# A nanobody against a bacterial addiction module toxin

The target is an addiction module toxin from bacteria, or possibly one domain of it.

Target sequence: MYQVKFTSAFKKSYKRIKKRGLEMALLDEVIEKLRLGQTLEEKYRDHELKGNFVGFRECHIKPDWLLIYLIEDDILTLTLADTGSHADLFKM

Starting nanobody: QVQLQESGGGLVQAGGSLRLSCAASGRTFLLLRVGWFRQAPGKEREFVTAISISIGVTNYADSVKGRFTISRDNAKNTAYLQMNSLKPEDTAVYYCAGSTRLSATEPKYFLYWGQGTQVTVSS

Co-folded model of the target and the binder:
Amino acid sequence: MYQVKFTSAFKKSYKRIKKRGLEMALLDEVIEKLRLGQTLEEKYRDHELKGNFVGFRECHIKPDWLLIYLIEDDILTLTLADTGSHADLFKM
Amino acid sequence: QVQLQESGGGLVQAGGSLRLSCAASGRTFLLLRVGWFRQAPGKEREFVTAISISIGVTNYADSVKGRFTISRDNAKNTAYLQMNSLKPEDTAVYYCAGSTRLSATEPKYFLYWGQGTQVTVSS
């Protein structure tokens, strides 16, 4: 459904969390659901970000494992902006 | 609507090297991951290696680590498998496979398959 794009930050973070030994299949499953245009189940706590991140969405792969992404329907593009813990992404 | 075509298979003596190529065509923007599986006579198809196209994450089966290297030329939509220090146990049909997932290693998550290329390693 959507063309997937990756930011440099996401690429770096993906490699980091893989080295930590996290179950990458969980992240991949969520990315596939988003690529297909599916609405995420409530357990993912998907929501819109505010302030400086307006337009971006955040969902929870696990309670402290986040995926930050952007959907641009007009160009059918899913951008994977970053992933990691709250500490990784927000530095506190 | 992705087509995958392998090339580079053949007969080689033990200890030798081969390089396989997998050219992708069609709607290649659907591919997030490309890899190689192999199947020897009388055995199940097994994972060999894969690379996540944009992010460069690789996986290798334990039996090939240190001997095989996967790489990709994104401009040519082509993946390569460099096979060194080949053993008779590496004899198999090698299949290129493509996935819409970033880290898949199981055959069921690969939606696109080439026709296979024979690699035969003689002792």
């Amino acid at each position: 459904m959507y063309q997937v794009k990756f930011t440099s930050a996401f690429k770096k973070s993906y490699k980091r969390i893989k080295k930590r030994g996290l179950e990458m299949a969980l992240l991949d499953e969520v990315i596939e659901k988003l690529r297909l245009g599916q609405t995420l189940e409530e357990k993912y706590r998907d929501h819109e970000l505010k302030g400086n991140f307006v337009g971006f969405r955040e969902c929870h792969i696990k309670p402290d494992w986040l995926l930050i992404y952007l959907i641009e329907d007009d160009i059918l593009t899913l951008t994977l902006a970053d992933t990691g813990s709250h500490a990784d992404l927000f530095k506190m | 609507q992705v087509q995958l075509q392998e090339s580079g298979g053949g007969l080689v003596q033990a200890g030798g090297s081969l390089r396989l190529s997998c050219a992708a065509s069609g709607r290649t923007f659907l591919l997030l991951r490309v890899g190689w599986f192999r199947q020897a006579p009388g055995k199940e198809r097994e994972f060999v290696t894969a690379i996540s196209i944009s992010i460069g994450v690789t996986n290798y089966a334990d039996s090939v680590k240190g001997r095989f290297t996967i790489s990709r030329d994104n401009a040519k939509n082509t993946a390569y498998l460099q096979m060194n220090s080949l053993k008779p146990e590496d004899t198999a049909v090698y299949y290129c496979a493509g996935s819409t997932r970033l880290s898949a290693t199981e055959p069921k998550y690969f939606l696109y398959w080439g026709q296979g290329t024979q690699v035969t390693v003689s002792s």

Numbering is sequential along each chain, with no antibody scheme. All structures and binding effects here are computed, not measured.

The starting design sits against a surface of helix and strand. In CDR2, Ser54 and Ile55 rest on target Phe6, with Ile55 also reaching target Lys11 and Tyr14, while Val57 lies against target Tyr14, Lys15 and Lys18. In CDR3, Leu102 meets target Phe6 and Tyr14, and Thr100 and Ser103 hydrogen-bond to target Glu32 and Asp28, respectively.

Each candidate makes substitutions in the best nanobody design so far and is compared with it.

## CDR2 and CDR3 against the helices

Ser54 touches target Phe6, and Val57 touches target Tyr14, Lys15 and Lys18. What does Ser54Ile + Val57Glu do to target engagement?

Result: Probably weaker engagement. No reliable pose emerges. Glutamate might seem suited to nearby lysines, but their carbon stems and the tyrosine ring may prefer a nonpolar partner. Either substitution could be responsible.

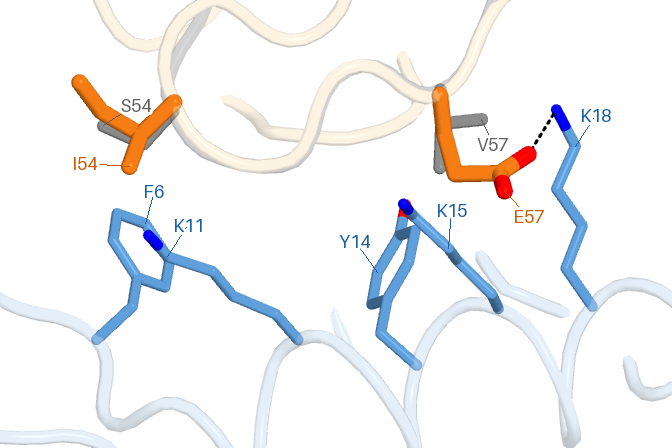
Ser54Ile + Val57Glu near target Phe6, Tyr14, Lys15 and Lys18, with old side chains gray, new ones orange and target residues blue. Dashes in these pictures mark polar contacts in a single prediction; a bond that most other predictions lack is treated as absent in the text.

Arg101 in CDR3 has no lasting target contact. Is the Arg101Tyr variant better, worse or the same for binding?

Result: Far better, by prediction, and it becomes the best design so far. Tyr101 lies against target Asp28 and Glu32, its ring plausibly covering their carbon portions. Ile55 leaves target Lys11, but Phe29, Leu32 and Leu102 gain contact with target Gln3, Val4 and Phe10, respectively, suggesting that the whole nanobody settles more snugly.

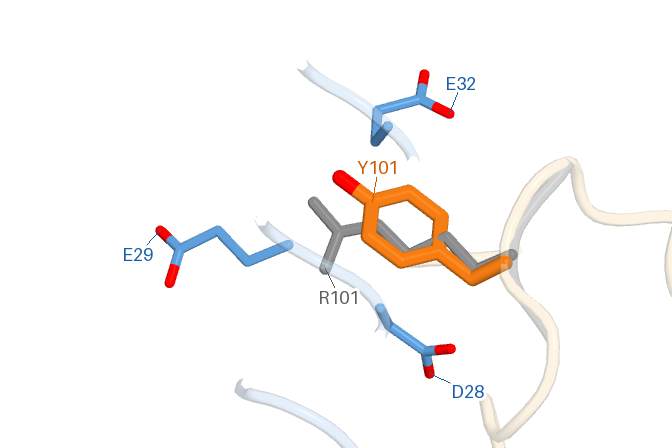
Arg101Tyr beside target Asp28, Glu29 and Glu32.

Val57 rests on target Tyr14, Lys15 and Lys18, while Ser103 now hydrogen-bonds to target Tyr14 and Asp28. Val57Asp + Ser103Lys would impair recognition: true?

Result: True; predicted recognition is severely impaired, with no dependable pose. Both charges look complementary to the target, yet aspartate gives up nonpolar packing and lysine may be too long for serine's place. Their effects cannot be separated.

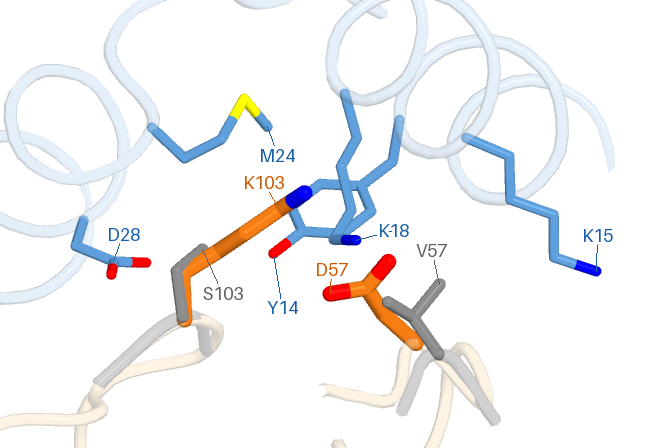
Val57Asp + Ser103Lys laid onto the earlier design's pose, near target Tyr14, Lys15, Lys18 and Asp28.

Leu111 in CDR3 makes no steady contact with the target. What is the net effect of Leu111Pro on binding?

Result: Essentially no net effect is predicted, and leucine stays. Proline also lies clear of the target, and the loop apparently tolerates its stiffer backbone here.

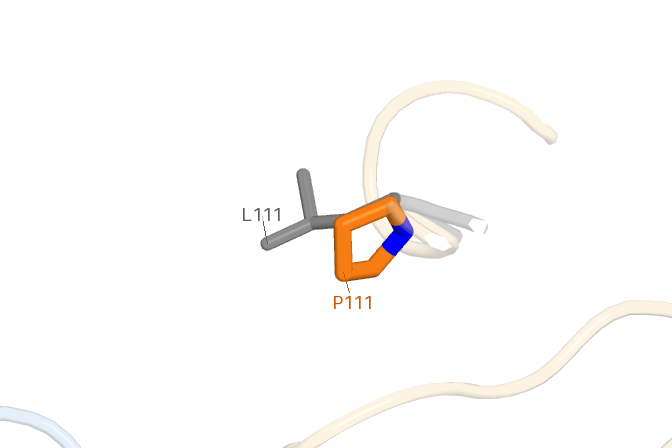
Leu111Pro, with no target residue close enough to draw.

Ser103 hydrogen-bonds to target Tyr14 and Asp28, also using its backbone for the latter. Gain, loss or no change from Ser103Ala?

Result: A predicted loss. Alanine keeps the backbone bond and touches target Met24, but the side-chain bonds vanish and Leu102 leaves target Phe10. In this version of the design, the hydroxyl seems useful.

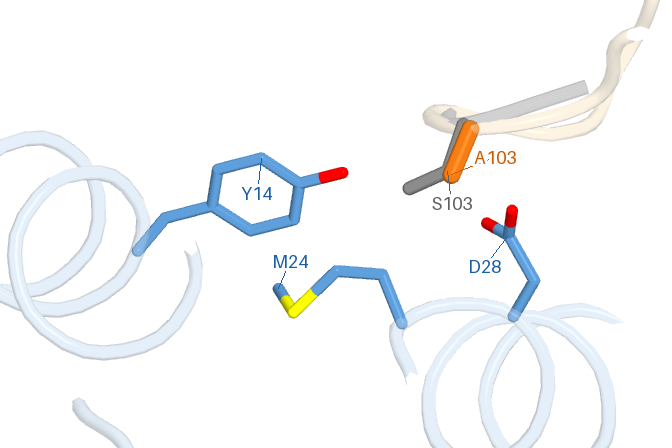
Ser103Ala among target Tyr14, Met24 and Asp28.

## Around target Tyr14 and Asp28

Thr58 in CDR2 only grazes target Lys18. What is the consequence of Thr58Pro for engagement?

Result: Probably weaker engagement. Proline has no steady target contact, although Leu102, Ser103 and Ala104 gain hydrogen bonds to target Tyr14, Met24 and Asp28, respectively. These contacts do not explain the decline; proline may strain the backbone beside Val57.

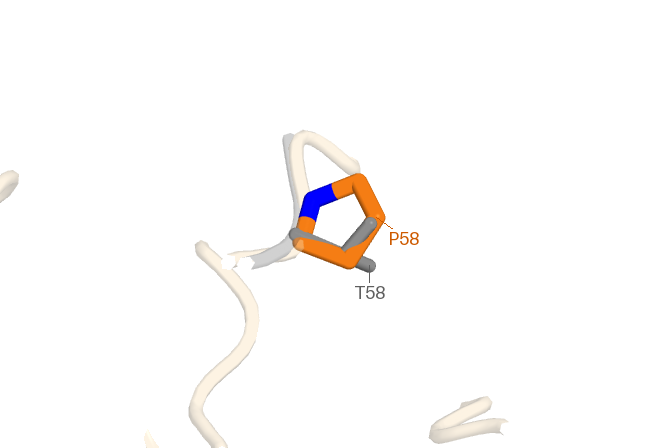
Thr58Pro, with no target residue in drawing range.

Tyr101 covers target Asp28 and Glu32, while Pro107 in CDR3 has no regular contact. Is Tyr101Arg + Pro107Glu better, worse or the same?

Result: Worse, as modelled. Arginine touches target Asp28 and forms a salt bridge with target Glu29, but gives up target Glu32; Glu107 finds no partner. Pro107Glu may contribute, but the outcome agrees with the earlier preference for tyrosine over arginine.

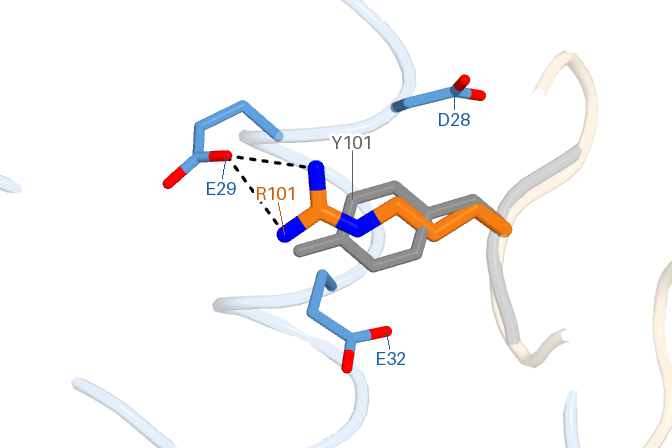
Tyr101Arg beside target Asp28, Glu29 and Glu32.

Val57 sits against target Tyr14, Lys15 and Lys18. Val57Tyr would impair recognition: true?

Result: True; recognition is predicted to suffer. Tyrosine keeps target Tyr14 and Lys18 but loses Lys15, and the nanobody's Leu102 parts from target Phe10. With the acidic candidates, this suggests that the spot suits something compact and nonpolar.

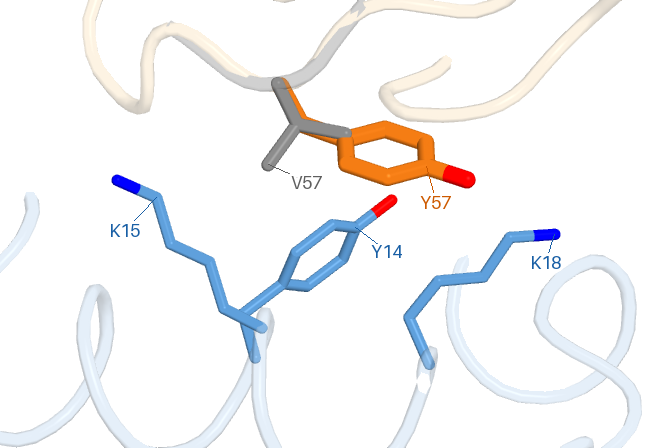
Val57Tyr next to target Tyr14, Lys15 and Lys18.

Ile55 now nestles against target Phe6, Phe10 and Tyr14. What is the net effect of Ile55Ser?

Result: A large net loss in predicted binding, with no trustworthy pose. A small, polar serine probably cannot fill the space among these aromatic rings as isoleucine does.

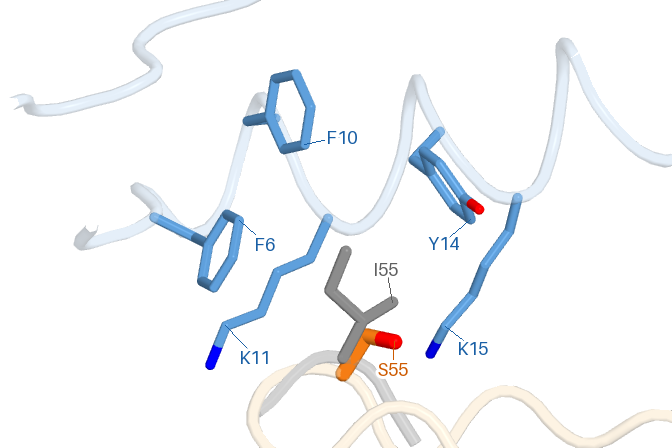
Ile55Ser laid onto the earlier design's pose, near target Phe6, Phe10 and Tyr14.

## The target strand and the helix bearing Glu32

Leu32 in CDR1 lies on target Val4 and Phe6. Gain, loss or no change from Leu32Trp?

Result: A large predicted loss, and the pose becomes uncertain. Tryptophan is also hydrophobic, so its bulk and rigidity are the likelier problem against this strand.

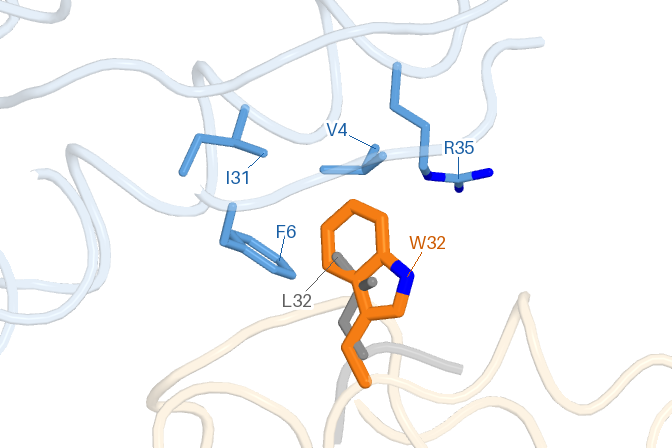
Leu32Trp near target Val4, Phe6, Ile31 and Arg35.

Tyr101 spans target Asp28 and Glu32. What is the consequence of Tyr101Gln for engagement?

Result: Probably much weaker engagement. Glutamine reaches only target Asp28. It can form hydrogen bonds, but seems to lack the broad face needed to cover both residues.

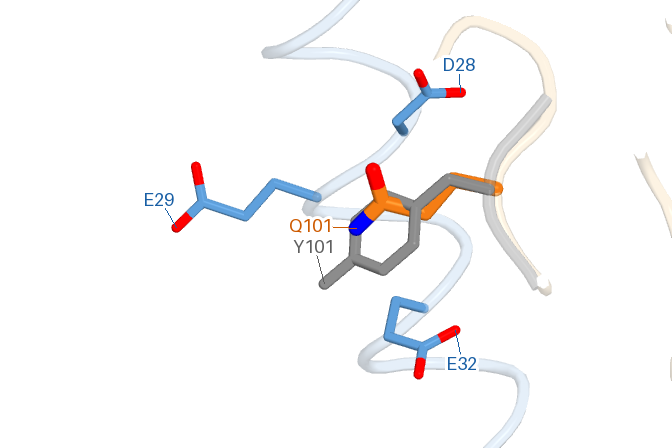
Tyr101Gln beside target Asp28, Glu29 and Glu32.

Asn59 in CDR2 brushes target Lys18, while Thr100 hydrogen-bonds to target Glu32 and leans on target Arg35. Is Asn59Trp + Thr100Tyr better, worse or the same?

Result: Far worse in the prediction, which yields no convincing pose. Either large ring could crowd the interface, and tyrosine is unlikely to put its hydroxyl where threonine's was.

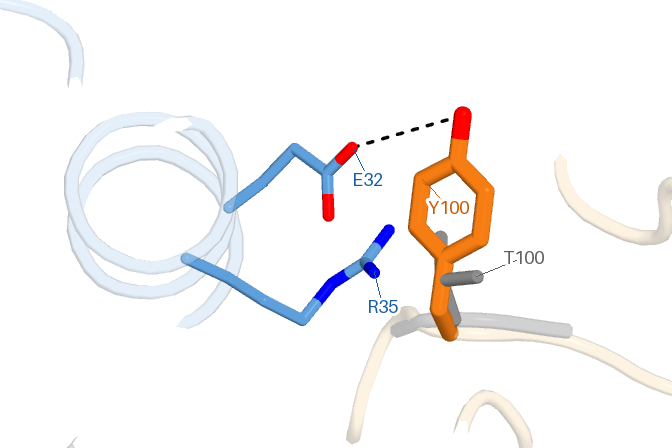
Thr100Tyr near target Glu32 and Arg35.

Arg33 in CDR1 has no persistent target contact. Arg33Ser would impair recognition: true?

Result: Not true; predicted recognition improves, and this becomes the best design so far. Serine makes no steady contact either, while Ile55 regains target Lys11 and Leu102 loses target Phe10. The contacts offer no clear explanation, though removing a long, charged side chain may let the loops settle differently.

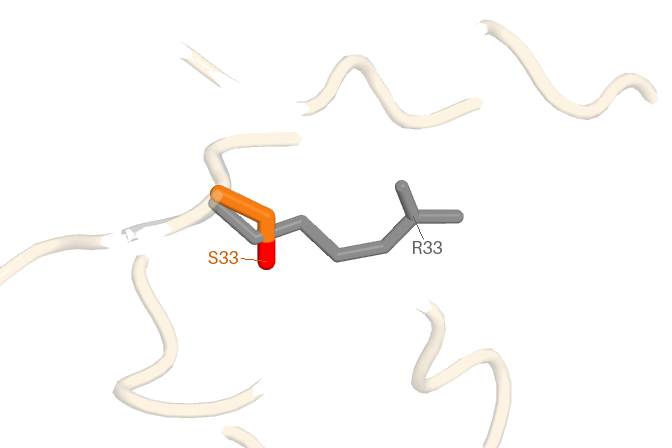
Arg33Ser, with no target residue near enough to show.

Ser103 now bonds only to target Asp28, through side chain and backbone, and Tyr109 in CDR3 has no steady contact. What is the net effect of Ser103Ala + Tyr109His?

Result: A net gain in predicted binding, so both substitutions carry forward. Alanine keeps the backbone bond, and histidine stays off the target. Ser103Ala alone was unfavorable earlier, but serine has since lost its bond to target Tyr14 and may be cheaper to replace. His109 could instead be helping indirectly; neither can be credited alone.

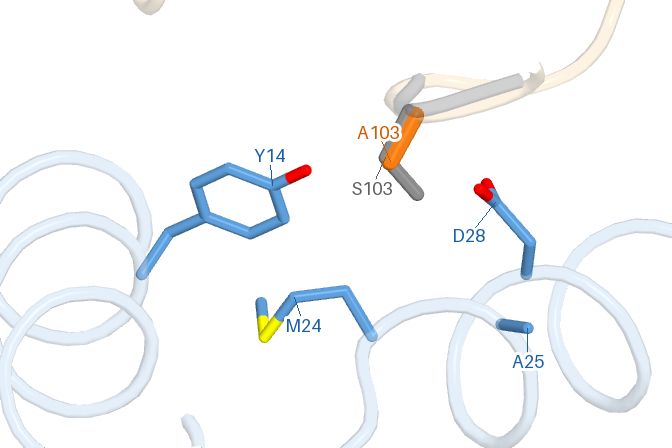
Ser103Ala near target Tyr14, Met24, Ala25 and Asp28.

## The aromatic patch and its borders

Ile55 contacts target Phe6, Phe10, Tyr14 and Lys15. Leu102 touches target Phe6 and Tyr14, and its backbone bonds to target Asp28. Gain, loss or no change from Ile55Val + Leu102Val?

Result: A large predicted loss. Val55 misses target Phe10. Val102 adds target Ile31, but the backbone bonds from nanobody positions 102 and 103 to target Asp28 both disappear. Side-chain reach and shape appear to matter beyond hydrophobicity, although the share of each substitution is unknown.

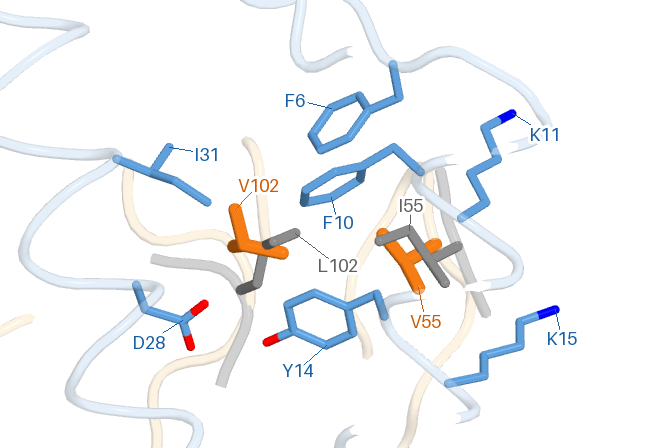
Ile55Val + Leu102Val among target Phe6, Phe10, Tyr14, Asp28 and Ile31.

Ser54 rests on target Phe6. What is the consequence of Ser54Tyr for engagement?

Result: Probably no real change, so serine stays. Tyrosine keeps that contact and adds a backbone hydrogen bond to target Lys11. The position seems to have room for a ring without rewarding it.

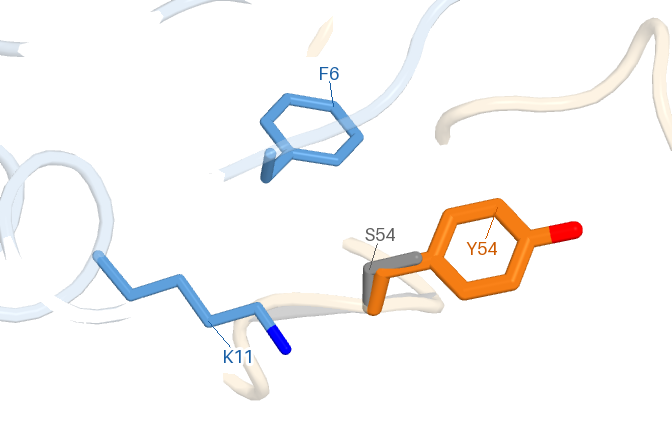
Ser54Tyr beside target Phe6 and Lys11.

Phe29 in CDR1 lies against target Gln3. Is Phe29Tyr better, worse or the same?

Result: About the same by prediction, and phenylalanine stays. The ring still meets target Gln3, and the added hydroxyl appears to contribute little.

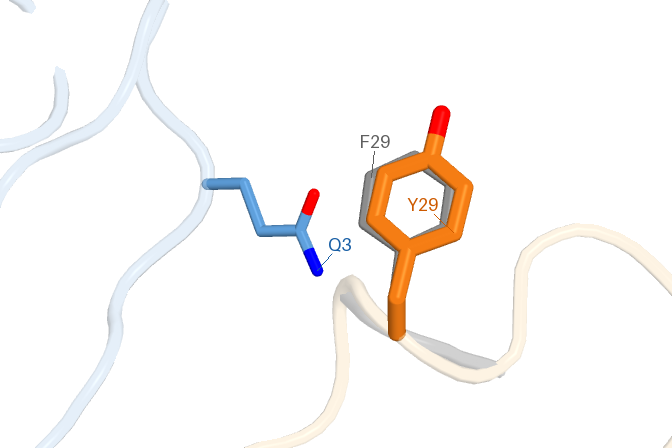
Phe29Tyr against target Gln3.

Tyr101 lies across target Asp28 and Glu32. Tyr101Val would impair recognition: true?

Result: True; the predicted impairment is large. Like arginine and glutamine, valine touches target Asp28 without reaching Glu32. A small nonpolar group apparently cannot stand in for the ring.

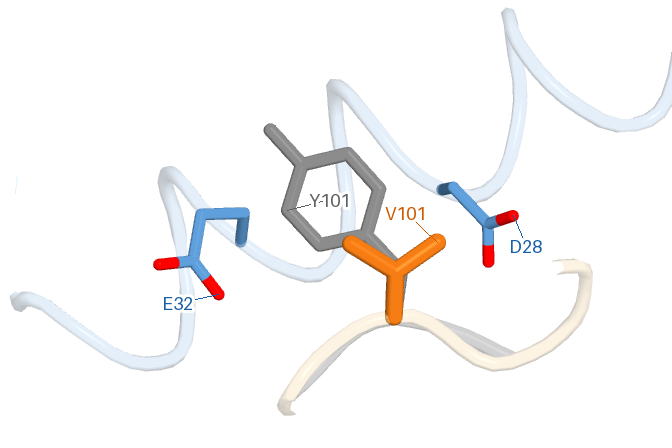
Tyr101Val beside target Asp28 and Glu32.

## What the target wants

The best design overall carries Arg33Ser + Arg101Tyr + Ser103Ala + Tyr109His. It is predicted to bind far better than the start, with a confidently modelled interface.

Final nanobody: QVQLQESGGGLVQAGGSLRLSCAASGRTFLLLSVGWFRQAPGKEREFVTAISISIGVTNYADSVKGRFTISRDNAKNTAYLQMNSLKPEDTAVYYCAGSTYLAATEPKHFLYWGQGTQVTVSS

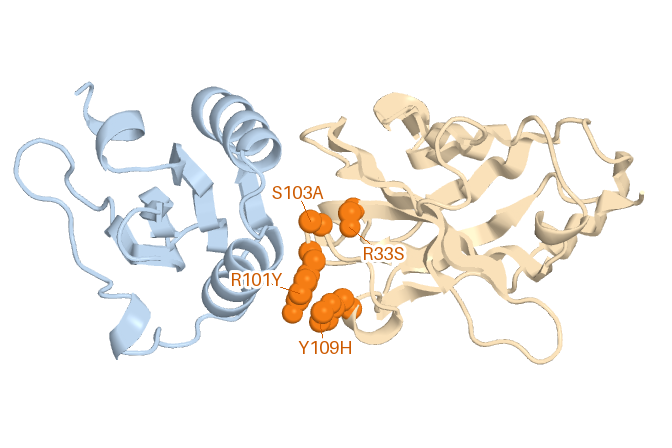
The whole final complex, with the target pale blue, the nanobody pale orange and side chains that differ from the start as orange spheres.

The predictions favor well-fitted aliphatic side chains on the target's aromatic patch: Ile55 and Leu102 against target Phe6 and Tyr14, with Ile55 also reaching target Phe10. Beside them, they favor Leu32 on target Val4 and Phe6, and a compact Val57 by target Tyr14 and Lys18.

Along the target's acidic helix, they favor tyrosine at nanobody position 101, spanning target Asp28 and Glu32. Thr100 bonds to target Glu32, and the backbones of Leu102 and a small residue at 103 bond to target Asp28. Whether serine or alanine suits position 103 may depend on the rest of the design. Away from direct contact, serine is preferred to arginine at 33, while positions 29, 54 and 111 tolerate the substitutions they received singly.

The predictions argue against shrinking Ile55 or Tyr101, putting large rings at 32 or 57, and placing proline at 58. They also caution against choosing a charge simply because its opposite lies nearby: every candidate that introduced a charged residue fared worse, though each carried two substitutions. Close packing appears to be what this surface rewards most.